Q: The target is a CopY family transcriptional regulator from Mycobacterium: MTDSLQVRGTDLRYLITAYLFDHGPATVNDLVDALAYHGFRTTGRASKAVSEALRREIAQGRVTRLKRGRYLPGCMPRSTEERMYKRVQELHAKVAEMTLPARPPRSA

The starting binder is a nanobody: QLQLVESGGGLVQAGGSMRLSCAASGSLFAPVVGWHRQAPGKQRELVAAIYSSRIKYDDSVKGRFTISRDNTKNTVYLQMNSLKVEDTAVYYCAREGYFGSDEFYWGQGTQVTVSS

In silico complex, binder last:
Amino acid sequence: MTDSLQVRGTDLRYLITAYLFDHGPATVNDLVDALAYHGFRTTGRASKAVSEALRREIAQGRVTRLKRGRYLPGCMPRSTEERMYKRVQELHAKVAEMTLPARPPRSA
Amino acid sequence: QLQLVESGGGLVQAGGSMRLSCAASGSLFAPVVGWHRQAPGKQRELVAAIYSSRIKYDDSVKGRFTISRDNTKNTVYLQMNSLKVEDTAVYYCAREGYFGSDEFYWGQGTQVTVSS
Repeated sequence: MTDSLQVRGTDLRYLITAYLFDHGPATVNDLVDALAYHGFRTTGRASKAVSEALRREIAQGRVTRLKRGRYLPGCMPRSTEERMYKRVQELHAKVAEMTLPARPPRSA
Repeated sequence: QLQLVESGGGLVQAGGSMRLSCAASGSLFAPVVGWHRQAPGKQRELVAAIYSSRIKYDDSVKGRFTISRDNTKNTVYLQMNSLKVEDTAVYYCAREGYFGSDEFYWGQGTQVTVSS
């Protein structure tokens, strides 16, 4: 069984936006697949959660919607870009901690 | 997709100056952006990099080369002064990715040849 880190809110929005900056254009399914591949999961249904996060990022100008369900990066202030990068790296580090050998169980 | 394109290379006499440019199709805001070089028969080596708010140079180029970035043009520059024959190499622009850990994007390179 593969462990995964649940992400929501700003964390989810940062992950999908960061992915688009590096790998756009991309679809919702591409983003869902990228999240799962890197050890992340959403709350509830993944495609719905990603679509909702995309709508919020579009409203902030950080993502642009294309035809046929594809998305591109937009723009953001330098300070927002730095926060996004730092947080994305922290989230990867949390996933990596989950793949370390299990700690011994407490004595019953 | 992010693309990096180097320009400004060519032939220059020793002691001369040259400025390289690296234009990005997207943002160059990144935790690490910089220049590497590969001389014939040698491994690719770091020349200069911008780490968020710090700058690092290889010892062999300190005081001669200056890296800078213009975020409004999504361009990073390498000003090379007092060039030596040993600076002859293909110079590559590189940028760390936002999403993947330790992911780097590379340009195709520009040749710099320093003649004696």

Where do they meet?

A: On a mostly helical target surface spanning L15 to G24, A34, H38, and R78 to H92. Numbering is sequential along each chain, with no antibody scheme. Every structure, gain, loss and tie here is a computational estimate, not a measurement.

Q: Call the best design so far the parent. True or false: the binder's Y98V variant would outperform it.

A: False, it is predicted to underperform. In CDR3, Y98 lies against target A18, F21, M84 and Y85 and hydrogen-bonds to E81. Valine probably fills that space less well, and the variant cannot be placed reliably.

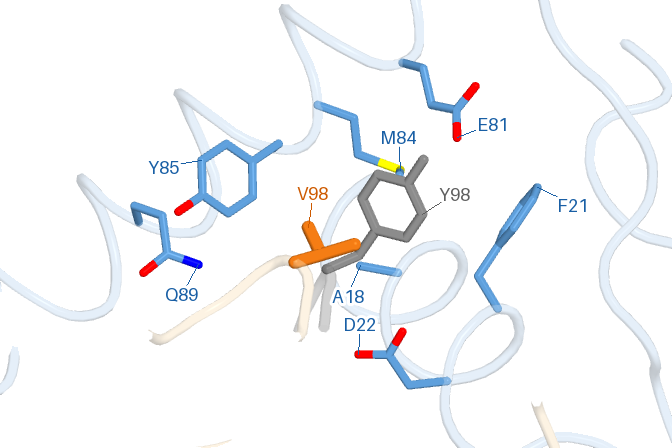
Y98V overlaid on the parent's pose near target F21, E81 and Y85, with the old side chain gray, the new one orange and target residues blue. In every panel, a dashed line is a polar contact in that particular model; a bond that most other predictions lack is treated as absent in the text.

Q: What's G97K likely to do to binding?

A: Likely diminish it greatly. Binder G97 grazes target D22 and Y85, and with lysine no clear binding arrangement emerges. The loop may need glycine's small size or flexibility.

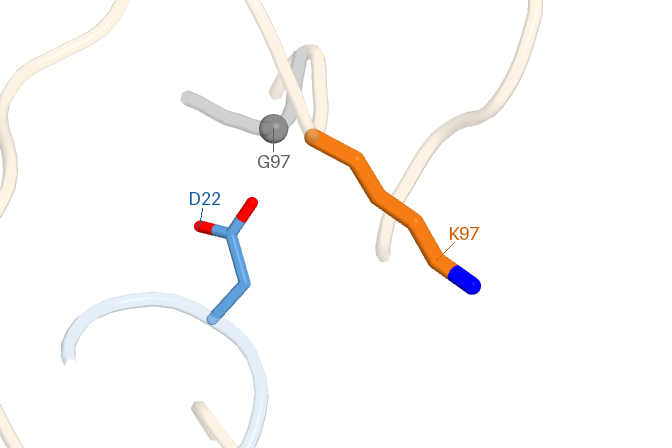
G97K overlaid on the parent's pose beside target D22.

Q: True or false: relative to the parent, F29S, P31A and Y98V would favor binding.

A: False; they are expected to disfavor it. In CDR1, F29 rests on target R78 and E81, and P31 on target Y85. The variant's placement is uncertain, and Y98V alone might explain the loss.

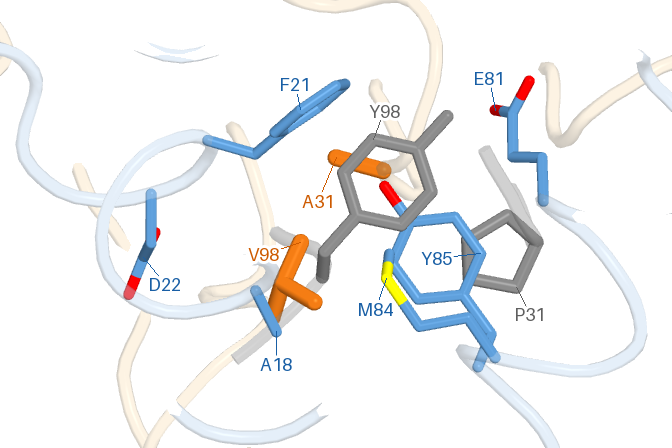
Y98V and P31A with target F21, E81 and Y85.

Q: Would E96T, G97E and Y105F disrupt binding?

A: Yes, predicted binding is severely disrupted. Binder E96 hydrogen-bonds to target Y85, and binder Y105 leans on target D22. Both change along with the glycine, and no dependable complex shows which matters most.

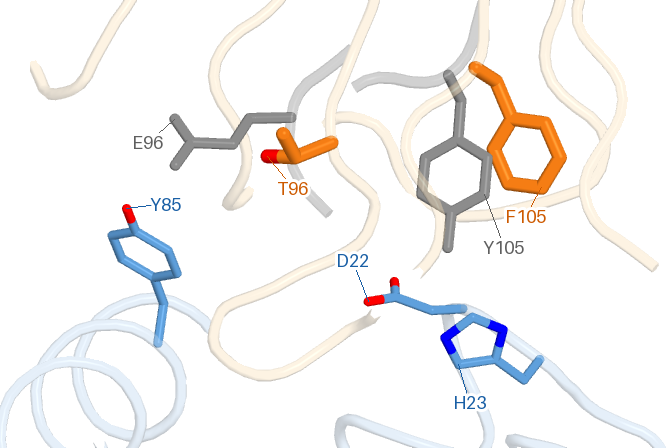
Y105F and E96T overlaid on the parent's pose near target D22, H23 and Y85.

Q: State how S27H, Y98V and Y105N alter the interaction.

A: The modelled interaction is diminished. Binder S27 sits against target F21 in the parent, but the variant's contacts are unresolved. With two tyrosines also gone, the histidine's effect is unknown.

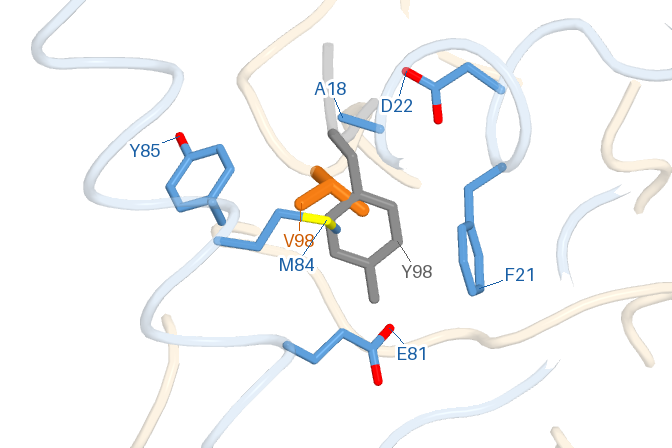
Y98V overlaid on the parent's pose among target A18, F21 and Y85.

Q: True or false: the P31E variant would outperform the parent.

A: False, it is predicted to fall far short, with no reliable fit. A compact residue against target Y85 becomes a longer, acidic one, which nearby target E81 may repel.

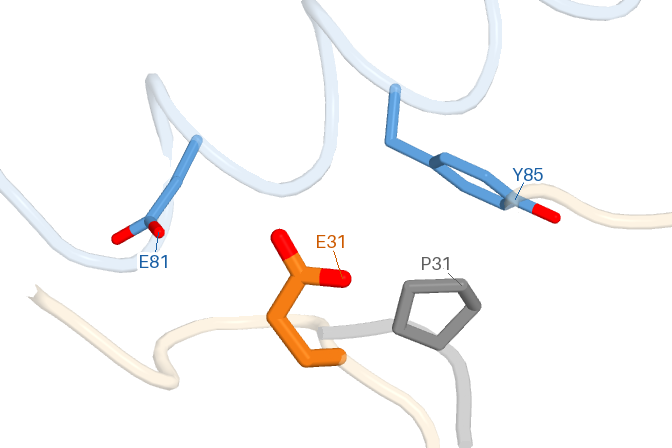
P31E overlaid on the parent's pose beside target E81 and Y85.

Q: What are V32R, G100D and S101P likely to do to binding?

A: Likely enhance it, and this becomes the parent. Where glycine and serine only brush the target, D100 hydrogen-bonds to target H38 and P101 settles against target Q89 and H92. Binder position 32 makes no lasting contact either way. A closer CDR3 fit may explain the gain, though no substitution is isolated.

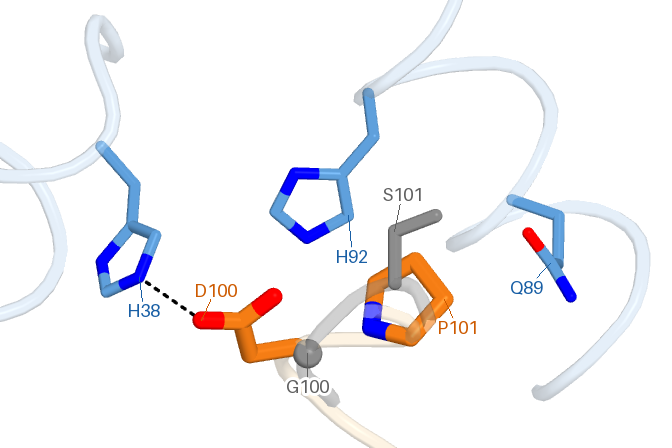
G100D and S101P with target H38, Q89 and H92.

Q: True or false: relative to this parent, L28F, Y51Q and Y98V would favor binding.

A: False; predicted binding is about the same, so the parent stays. V98 still rests on target A18 and Y85 but loses F21, E81 and M84. Binder F28 and Q51 pick up faint contacts with target E81 and Y85, respectively. These substitutions, or the newer parent, may offset the missing ring.

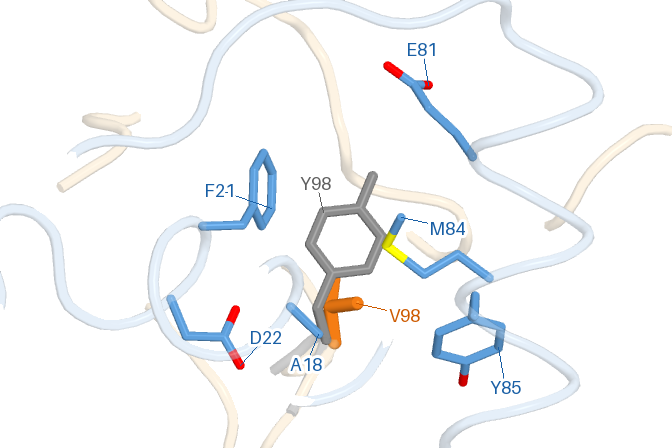
Y98V with target A18, F21, E81, M84 and Y85.

Q: Would F29S, E96H and Y98V disrupt binding?

A: Yes, binding is expected to weaken, and no trustworthy pose emerges. The step removes the binder's F29 ring from target R78, E81 and E82, and replaces a hydrogen-bond partner of target Y85. The newer parent alone evidently does not ensure that a V98 variant holds up.

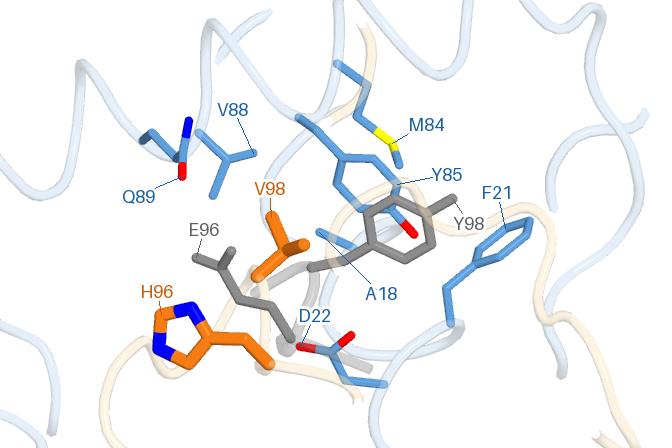
Y98V and E96H with target D22, Y85 and Q89.

Q: State how D102A alters the interaction.

A: The computed interaction is greatly enhanced, making this the parent. Neither residue at binder position 102 touches the target steadily, so direct contacts don't explain it. Elsewhere, binder A30 gains contact with target E81 and Y85. Shedding a negative charge may suit this acid-rich site, or the loop may settle differently.

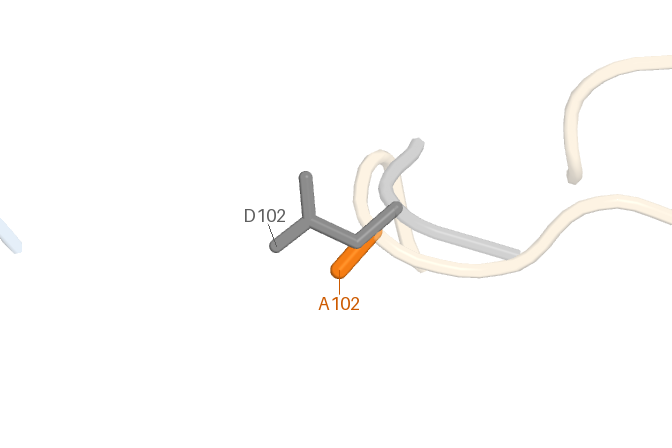
D102A, with no target residue close enough to draw.

Q: True or false: a variant with P31A, E103R and F104I would outperform the parent.

A: True, it is predicted to, and all three carry forward. A31 keeps proline's contact with target Y85, which binder Y51 now also meets. Binder position 103 goes from no stable contact to skimming target H23, while 104 stays uninvolved. Less negative charge may help again, but the credit cannot be divided.

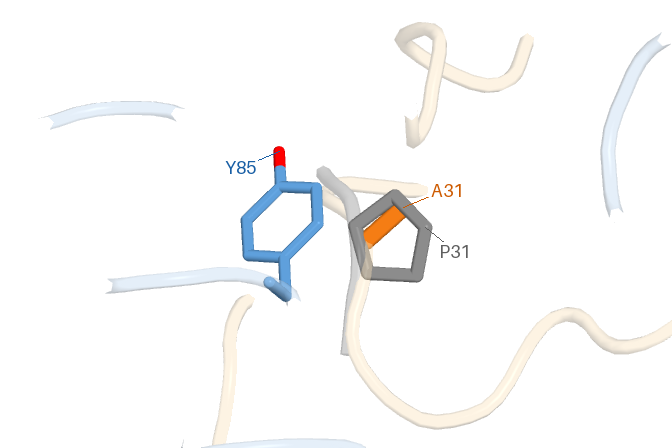
P31A beside target Y85.

Q: What are F29Y, S52D and F99L likely to do to binding?

A: Likely diminish it sharply. Y29 keeps target R78 and E82 but loses E81. L99 stays against target L15, A18, Y19 and H38 but no longer reaches A34. D52 forms a salt bridge with target K86, yet puts a like charge near target E82, which serine only grazes. Any of the three could contribute.

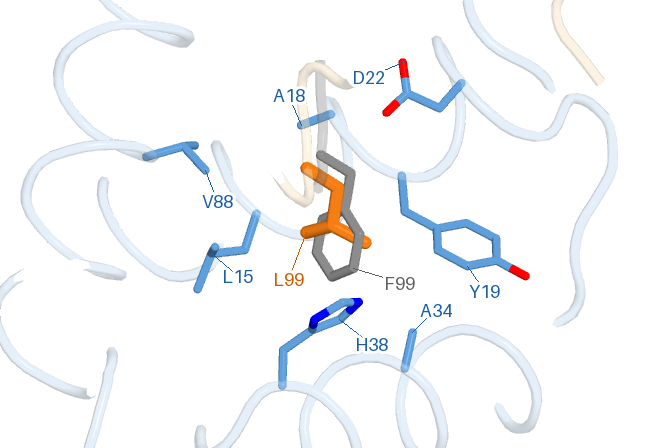
F99L with target L15, Y19, A34 and H38.

Q: True or false: relative to the parent, F29S, R32Q and F99L would favor binding.

A: False; they are predicted to disfavor it strongly. S29 keeps only a trace of contact with target E81, Q32 loses arginine's light touch on target Y85, and L99 again misses target A34. Binder A30 and A31 also leave target Y85. Both steps with F99L alter position 29 too, so neither ring's role is isolated.

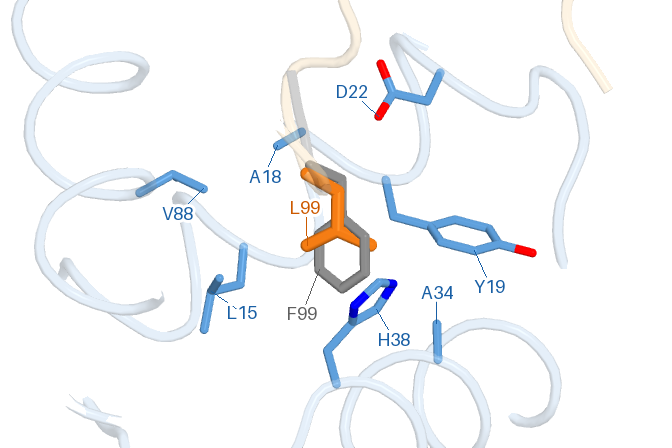
F99L among target A18, Y19, A34 and H38.

Q: Would R95L, E96D and G97E disrupt binding?

A: Yes, modelled binding drops steeply, leaving no credible placement. Leucine cannot keep binder R95's salt bridge to target D22, and the shorter D96 may miss target Y85. Replacing the glycine with an acid near target D22 could add strain or repulsion.

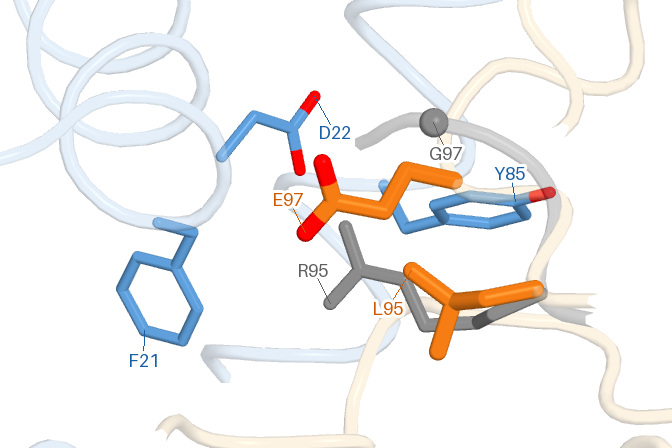
G97E and R95L overlaid on the parent's pose near target F21, D22 and Y85.

Q: State how Y51P alters the interaction.

A: It leaves the predicted interaction essentially unaltered, and the parent stays. In CDR2, Y51 lies on target Y85 and hydrogen-bonds to target Q89. Proline does neither, suggesting those contacts are dispensable.

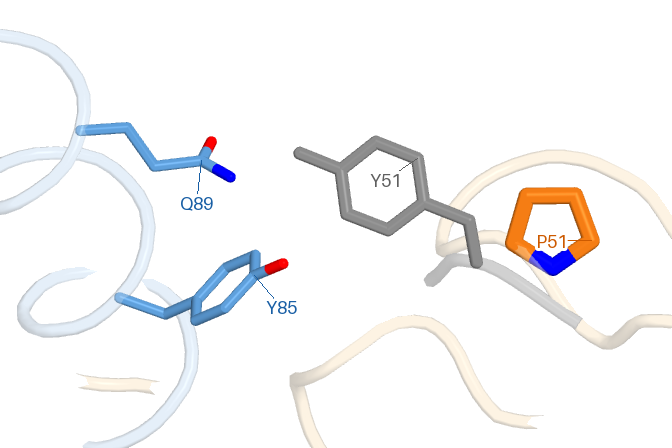
Y51P with target Y85 and Q89.

Q: True or false: the Y105A variant would outperform the parent.

A: False, it is expected to underperform badly. Binder Y105 rests against target D22 and hydrogen-bonds to target H23. Alanine loses both, suggesting that the tyrosine anchors this end of CDR3.

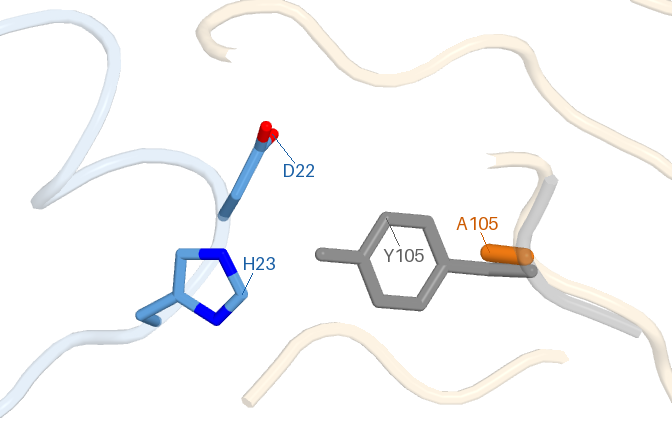
Y105A with target D22 and H23.

Q: Which design comes out best overall?

A: The one carrying P31A, V32R, G100D, S101P, D102A, E103R and F104I. Its interface is modelled with confidence, and it is predicted to bind far better than the start: QLQLVESGGGLVQAGGSMRLSCAASGSLFAARVGWHRQAPGKQRELVAAIYSSRIKYDDSVKGRFTISRDNTKNTVYLQMNSLKVEDTAVYYCAREGYFDPARIYWGQGTQVTVSS

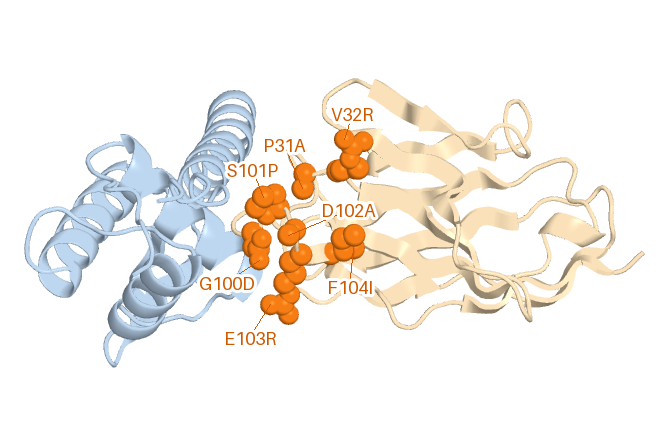
The final complex, with the target pale blue, the binder pale orange and side chains that differ from the start as orange spheres.

Q: What does this target want from a binder?

A: The predictions favor an interface led by CDR3: aromatic Y98 between target F21 and Y85, glycine at 97, and Y105 against target D22 and H23. Single substitutions support each, although valine at 98 is tolerated in one combination.

On the weaker evidence of combined substitutions, they favor phenylalanines at binder 29 and 99, positive R95 facing target D22, E96 hydrogen-bonding to target Y85, and D100 and P101 beside target H38 and H92.

They also favor alanine over aspartate at binder 102 and a compact residue at 31, while 51 looks permissive. They argue against an acid at 31, a long charged side chain at 97, and trimming away the tyrosine at 105.